# Reading a nanobody interface on a TusA family sulfurtransferase

A lysine on a strand of the target, a TusA family sulfurtransferase from Thermoprotei, meets two tyrosines and a glutamate of the starting nanobody. Around it lie a helix and several loops. Every structure and outcome here is computed, and none rests on a binding measurement.

Target: MSSEKKRFTIDLEKEAVTCGGVVAAILTNLKRVKPGEELYVKAGEDQIKELNEILDLLNRHEIIKIITKYSDREYILMRLK

Starting nanobody: EVQLVESGGGLVQAGGSLRLSCAASGFTFSSYRTYWYRQAPGKEREWVAAILRTGGTLYADSVKGRFTISRDNSKNTVYLQMNSLKPEDTAVYYCNVEKRVGVGRYEEYWGQGTQVTVSS

Computed backbone of the complex, before any changes:
Amino acid sequence: MSSEKKRFTIDLEKEAVTCGGVVAAILTNLKRVKPGEELYVKAGEDQIKELNEILDLLNRHEIIKIITKYSDREYILMRLK
Amino acid sequence: EVQLVESGGGLVQAGGSLRLSCAASGFTFSSYRTYWYRQAPGKEREWVAAILRTGGTLYADSVKGRFTISRDNSKNTVYLQMNSLKPEDTAVYYCNVEKRVGVGRYEEYWGQGTQVTVSS
Repeated sequence: MSSEKKRFTIDLEKEAVTCGGVVAAILTNLKRVKPGEELYVKAGEDQIKELNEILDLLNRHEIIKIITKYSDREYILMRLK
Repeated sequence: EVQLVESGGGLVQAGGSLRLSCAASGFTFSSYRTYWYRQAPGKEREWVAAILRTGGTLYADSVKGRFTISRDNSKNTVYLQMNSLKPEDTAVYYCNVEKRVGVGRYEEYWGQGTQVTVSS
């Protein structure tokens, strides 16, 4: 049984293509995530640099908290504001 | 070395109040984000409240209007004021801070927890 707490998922290899980039895909999906809710992000190897830059920016501006870093390409985030 | 110590837990009847404290050594709270989490037996740990570096506060829906997080710089302590307590609030409460240790690198620190038990 899954928890009532939903975890939104982004597959950046798919979504960056349709959204016009890694940053656009992440920002678009964050709009659907409420403060306190979690977002699972998975990226391709060629997206690591752009992913790290946007996550660091969002974290420093207190938009997200990094809950778990499984690797440079795989994170669980929590929306803050 | 960063250390966090929670205190102020206890047994209280439903409708009552408690104030939890998280005292820090090795850093100043005003420079870091601080979070309260709680974990009831057999359940996953859940986020309760946060106070941001900017001073903004955030709350889980289940505690909004009842709990207040605050920071006292003179005592280097973060508080969680819990009012209108319910049996469902029974849990071990943990404070947690996130520290930036480099570009894209963050570390977390946790306290040992303090038990809150709300009797019906």

Residues are numbered sequentially along each chain, not by an antibody scheme. Each variant is made from, and compared with, the template, the best design so far. Edits are always in the binder.

## 1. E98V

E98 in CDR3 hydrogen-bonds to N59 on the target helix. The edit is predicted to be neutral, and the template stays. Valine only grazes the target's strand lysine, K65, while binder Y37 gains a hydrogen bond to it. The bond to N59 seems dispensable or compensated.

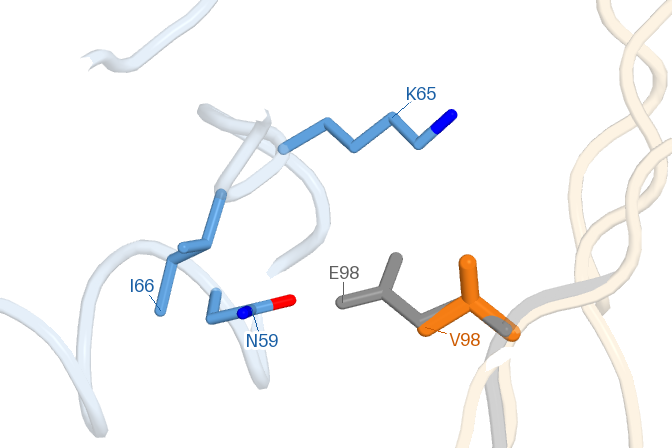
E98V near target N59, K65 and I66, with the old side chain gray, the new one orange and target residues blue. These views use one predicted model apiece and draw its polar contacts as dashes; the text follows the consensus of the predictions, so the two can differ.

## 2. R33K/L52E/E98L

R33 in CDR1 hydrogen-bonds to target N59 and rests against E62 and L80. L52 in CDR2 touches E62, and E98 bonds to N59. Predicted affinity falls sharply, and no reliable binding mode emerges. An acid beside target E62 could be unwelcome, but the edits cannot be separated.

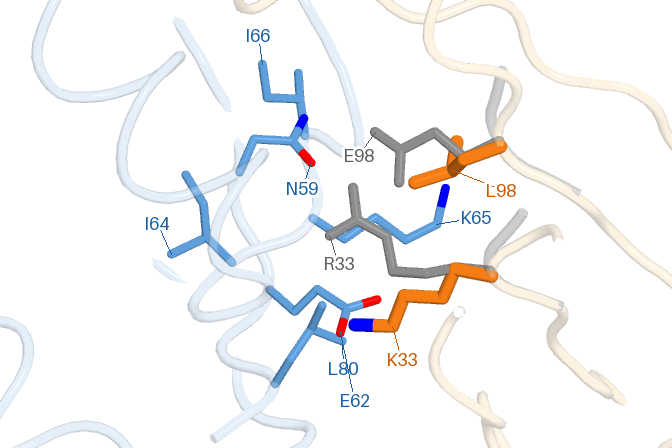
R33K and E98L, laid onto the earlier pose, near target N59, E62, K65 and L80.

## 3. L58T

L58 in CDR2 leans against the target loop residue L80. The modelled interface improves, and this variant becomes the template. Threonine hydrogen-bonds to the L80 backbone, and framework W47 now touches target P35. The hydroxyl probably satisfies a backbone group that leucine cannot.

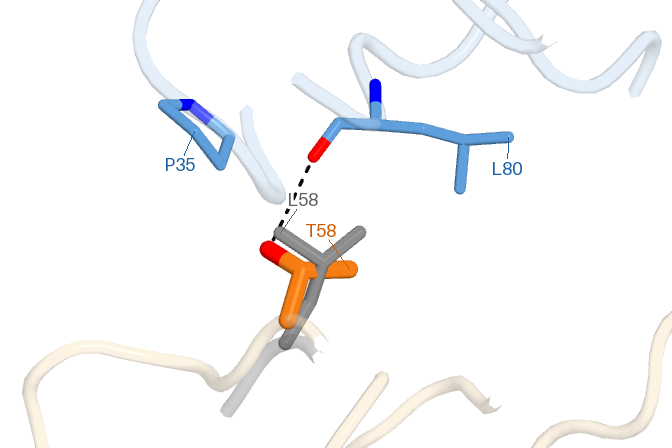
L58T beside target P35 and L80.

## 4. Y35Q/L52W/R53Y

Y35 in CDR1 lies against target K65 and L80. L52 touches E62, while its neighbor R53 makes a salt bridge and a backbone hydrogen bond to E62 and also bonds to the R60 backbone. Computed binding goes down. The nanobody adopts a different pose, with W52 on target residues I67 to K69, Y53 on Y70, and Q35 scarcely engaged. The new aromatic contacts apparently do not repay the loss of the original arrangement.

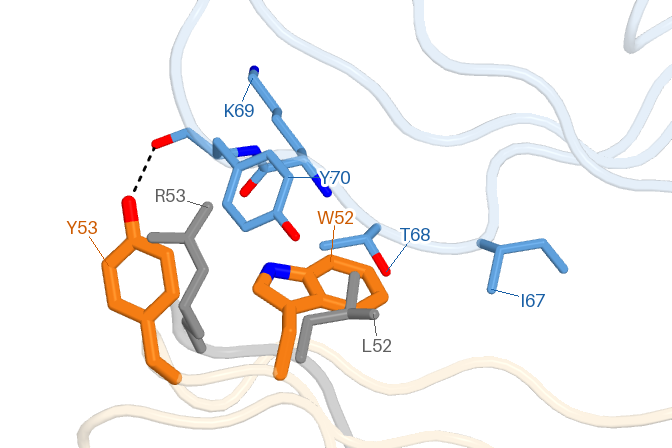
L52W and R53Y near target I67, T68, K69 and Y70, with the old binder laid onto the new pose.

## 5. R33Y/Y35D/Y106K

R33 engages target N59 and E62, and Y35 covers K65 and L80. Y106 in CDR3 hydrogen-bonds to D56 and touches N59 and I66. The combination is predicted to be severely damaging and leaves the placement uncertain. Trading rings for charges beside hydrophobic residues may contribute, as may losing the arginine.

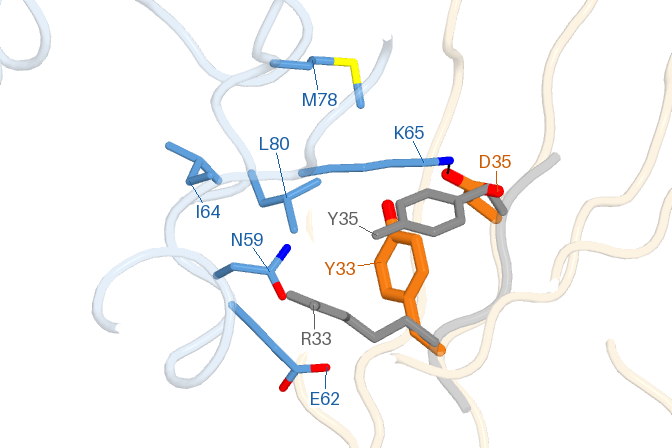
R33Y and Y35D near target N59, E62, K65 and L80.

## 6. E98D

E98, still bonded to target N59, is shortened by a methylene. Predicted affinity rises, and D98 joins T58 in the template. Aspartate sits against K65, and the backbone of binder G104 gains a hydrogen bond to target K69, although R53 loses several contacts. A short acid plausibly suits the lysine's charge while letting CDR3 settle against the strand.

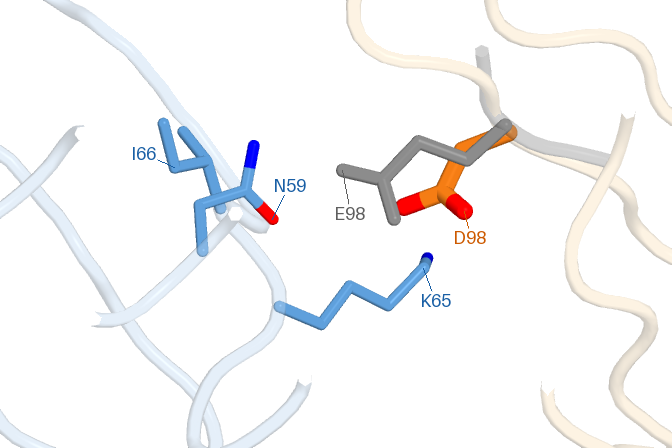
E98D near target N59, K65 and I66.

## 7. L52R

L52 rests on the target loop residue E62. The edit is predicted to be deleterious. Arginine keeps that contact but also reaches target K81, where repulsion between like charges probably outweighs any attraction to the glutamate.

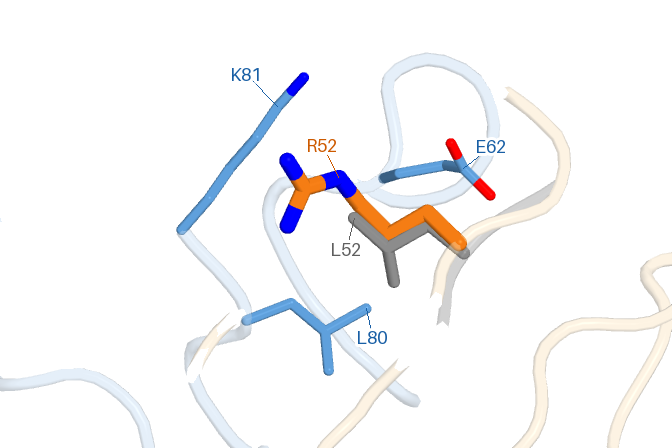
L52R near target E62, L80 and K81.

## 8. T58L/R100L/R105I

T58 bonds to the backbone of target L80. In CDR3, R100 forms a salt bridge with D56 but lies against the like-charged R60, and R105 has no lasting target contact. The modelled interface deteriorates badly. L58 and L100 still touch L80 and R60 respectively, and I105 remains unengaged. The backbone bond and the D56 salt bridge both disappear, and either loss could matter.

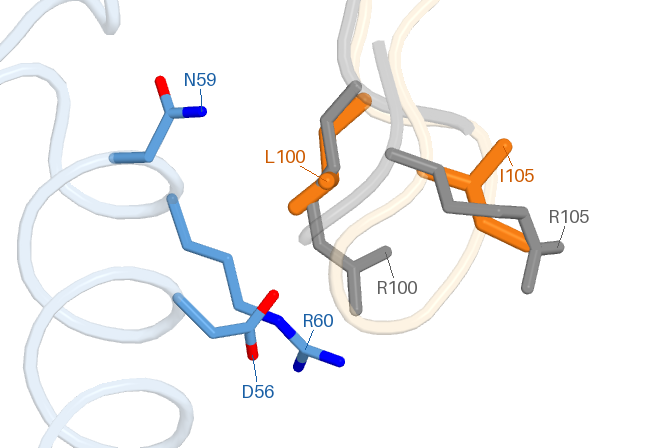
R100L and R105I near target D56, N59 and R60.

## 9. T58L/D98W/R100H

T58, D98 and R100 engage target L80, K65 and D56 respectively. Computed binding drops steeply, with no dependable pose. The variant undoes both accepted edits, and tryptophan may crowd K65, but no single cause can be assigned.

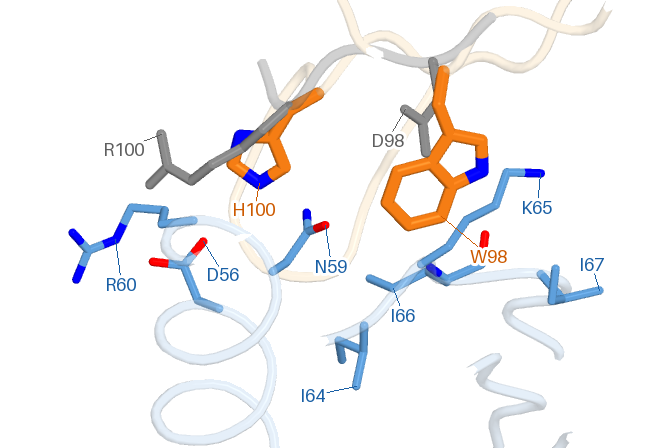
R100H and D98W, laid onto the earlier pose, near target D56, N59, R60 and K65.

## 10. Y106L

In the current template, Y106 lies against I66 on the target strand. Predicted affinity falls. Leucine keeps the contact, but the bond from binder G104 to target K69 is lost, suggesting that this side chain influences how the loop sits.

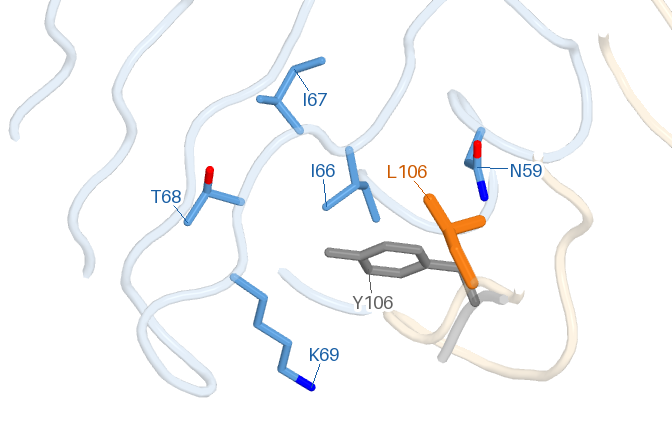
Y106L near target N59, I66 and K69.

## 11. L52V

L52 contacts target E62. Shortening it is predicted to be strongly deleterious. Valine still reaches E62, yet binder T54 loses its hydrogen bond to that residue. Branching close to the backbone may disturb CDR2, though the contacts only partly explain so large an effect.

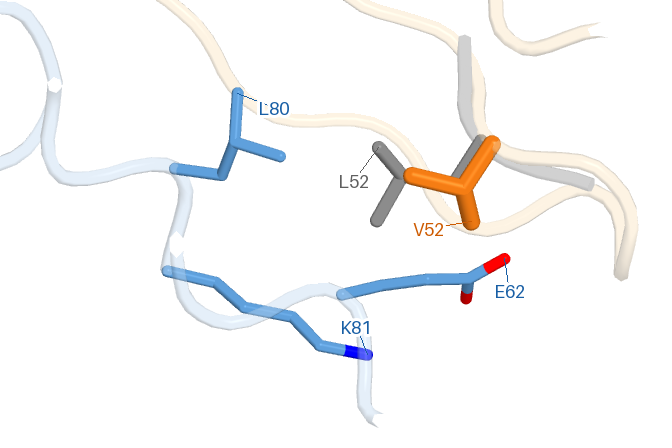
L52V near target E62, L80 and K81.

## 12. R33T

R33 now hydrogen-bonds to the side chain of target N59 and the backbones of N59 and I64, and touches E62 and L80. Computed binding goes far down. Threonine bonds to E62, but the pose shifts, binder Y37 and E108 lose their polar links to K65, and T54 lets go of E62. The arginine's reach and multiple donors appear to hold the nanobody in register.

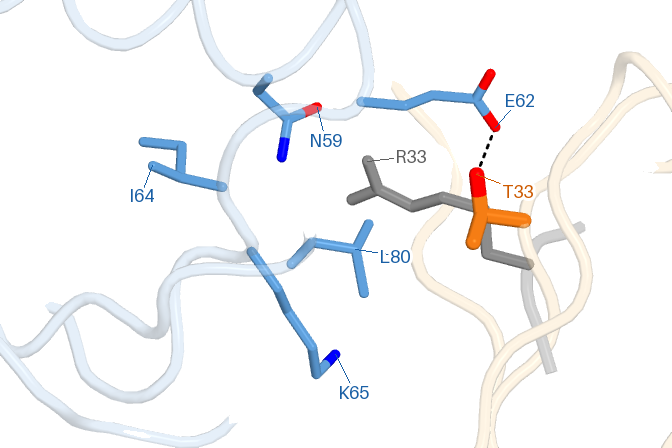
R33T near target N59, E62, I64 and L80.

## 13. Y35F

Y35 lies against target K65 and L80, and this edit removes only its hydroxyl. The modelled interface deteriorates. Phenylalanine keeps both contacts and binder D98 gains a salt bridge to K65, but the bonds from Y37 to target K65 and from G104 to target K69 vanish. The hydroxyl has no evident target partner, so its role may be indirect.

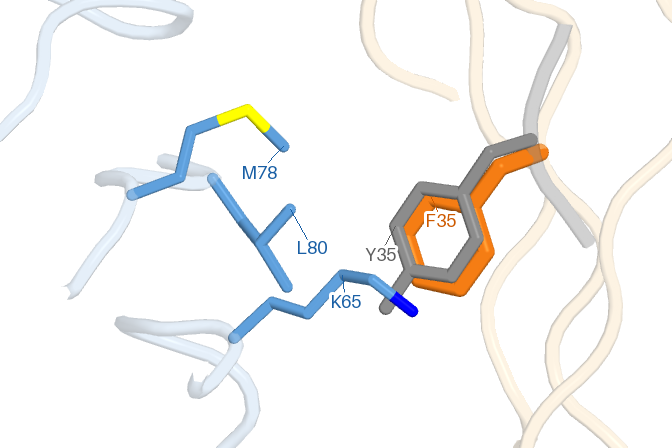
Y35F near target K65, M78 and L80.

## 14. Y35M/L52Y/R53N

Y35 covers target K65 and L80, L52 touches E62, and R53 bonds to E62 through its backbone. The set is predicted to be highly damaging and yields no trustworthy pose. Positions 35 and 52 have each resisted single edits, which makes them suspects without settling the cause.

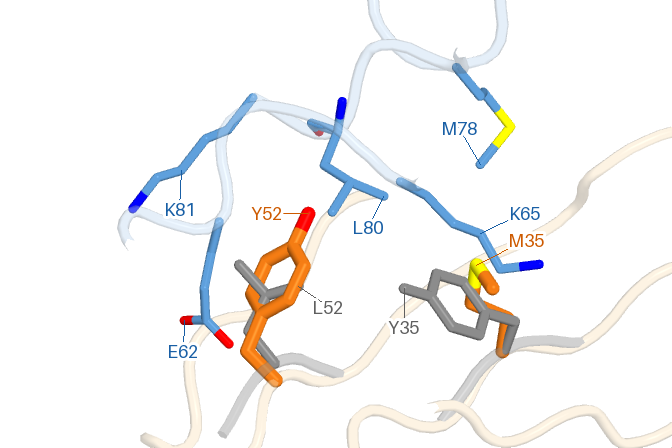
L52Y and Y35M, laid onto the earlier pose, near target E62, K65, L80 and K81.

## 15. R33Y

R33, which links target N59 and I64, is exchanged for tyrosine, this time alone. Predicted affinity falls drastically, and the nanobody has no well-defined position. Like threonine, a rigid phenol presumably cannot reproduce the arginine's hydrogen bonds. This edit could by itself account for variant 5.

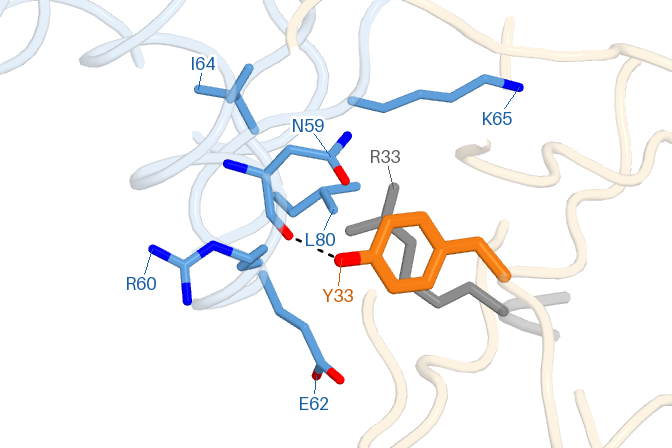
R33Y near target N59, E62, I64 and L80.

## 16. D98L

D98 sits against target K65. The modelled interface deteriorates markedly. Leucine still touches the lysine, and binder R33 and R53 even gain salt bridges to target E62, so the contacts do not explain the loss well. Since valine earlier matched glutamate, charge is unlikely to be the whole story; being short probably matters too.

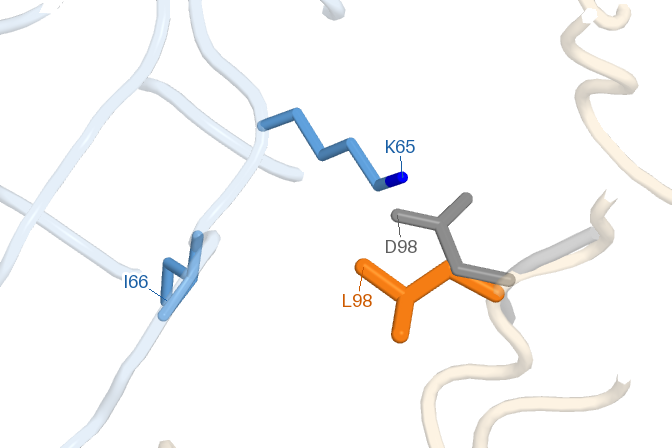
D98L beside target K65 and I66.

## 17. R53L/R100Y/Y106V

R53 bonds to target E62 through its backbone, R100 pairs with D56 while close to R60, and Y106 lies on I66. Together the edits are predicted to be beneficial, and they enter the template. L53 keeps the backbone bond and adds contact with E62. Y100 hydrogen-bonds to D56 and spreads across N59 and I66, while V106 stays on I66. Some bonds are lost, including that of binder R33 to the N59 backbone. Tyrosine may help by serving D56 without repelling R60, but no edit is tested alone.

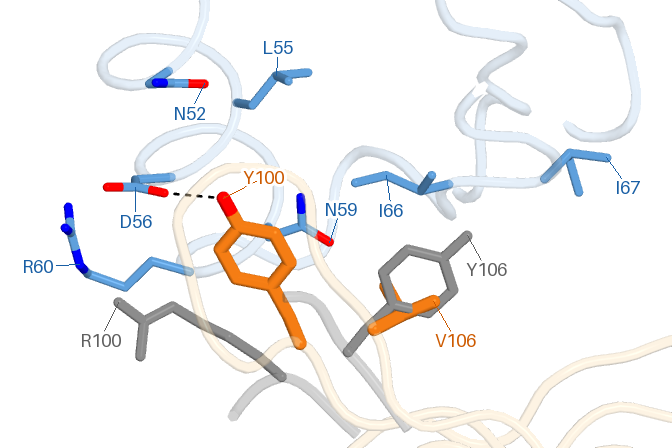
R100Y and Y106V near target D56, N59, R60 and I66.

## The resulting design

The best design overall carries R53L/L58T/E98D/R100Y/Y106V. Its predicted binding is far better than the starting nanobody's, and its interface is modelled with confidence.

Final nanobody: EVQLVESGGGLVQAGGSLRLSCAASGFTFSSYRTYWYRQAPGKEREWVAAILLTGGTTYADSVKGRFTISRDNSKNTVYLQMNSLKPEDTAVYYCNVDKYVGVGRVEEYWGQGTQVTVSS

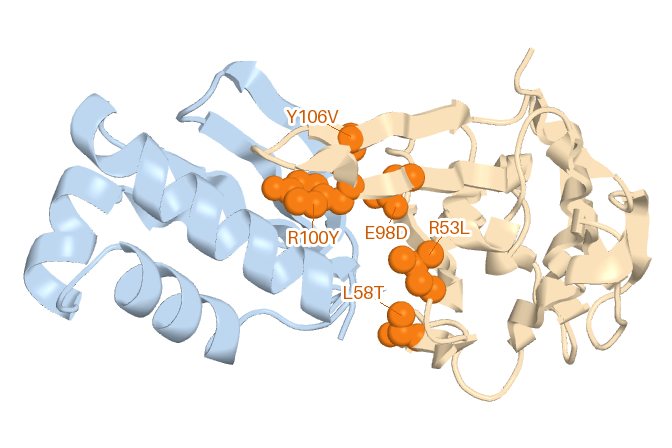
The final complex, with the target pale blue, the binder pale orange and the side chains that differ from the start as orange spheres.

## What this target wants

The predictions favor arginine at binder position 33, bridging target N59 and the I64 backbone. Around target K65 they favor tyrosine at 35 and a short acid at 98, with Y37, N96 and E108 completing the surroundings. In CDR2, leucine at 52 suits the space by target E62 and K81, T54 bonds to E62, and threonine at 58 supplies a hydroxyl for the L80 backbone. Y100 against the target helix, V106 on target I66 and L53 beside target E62 are supported only as a set.

The predictions argue against threonine or tyrosine at 33, phenylalanine at 35, arginine or valine at 52, and leucine at 98 or, as a lone edit, at 106. They also caution against trusting an extra salt bridge, since several variants gain one while computed binding goes down.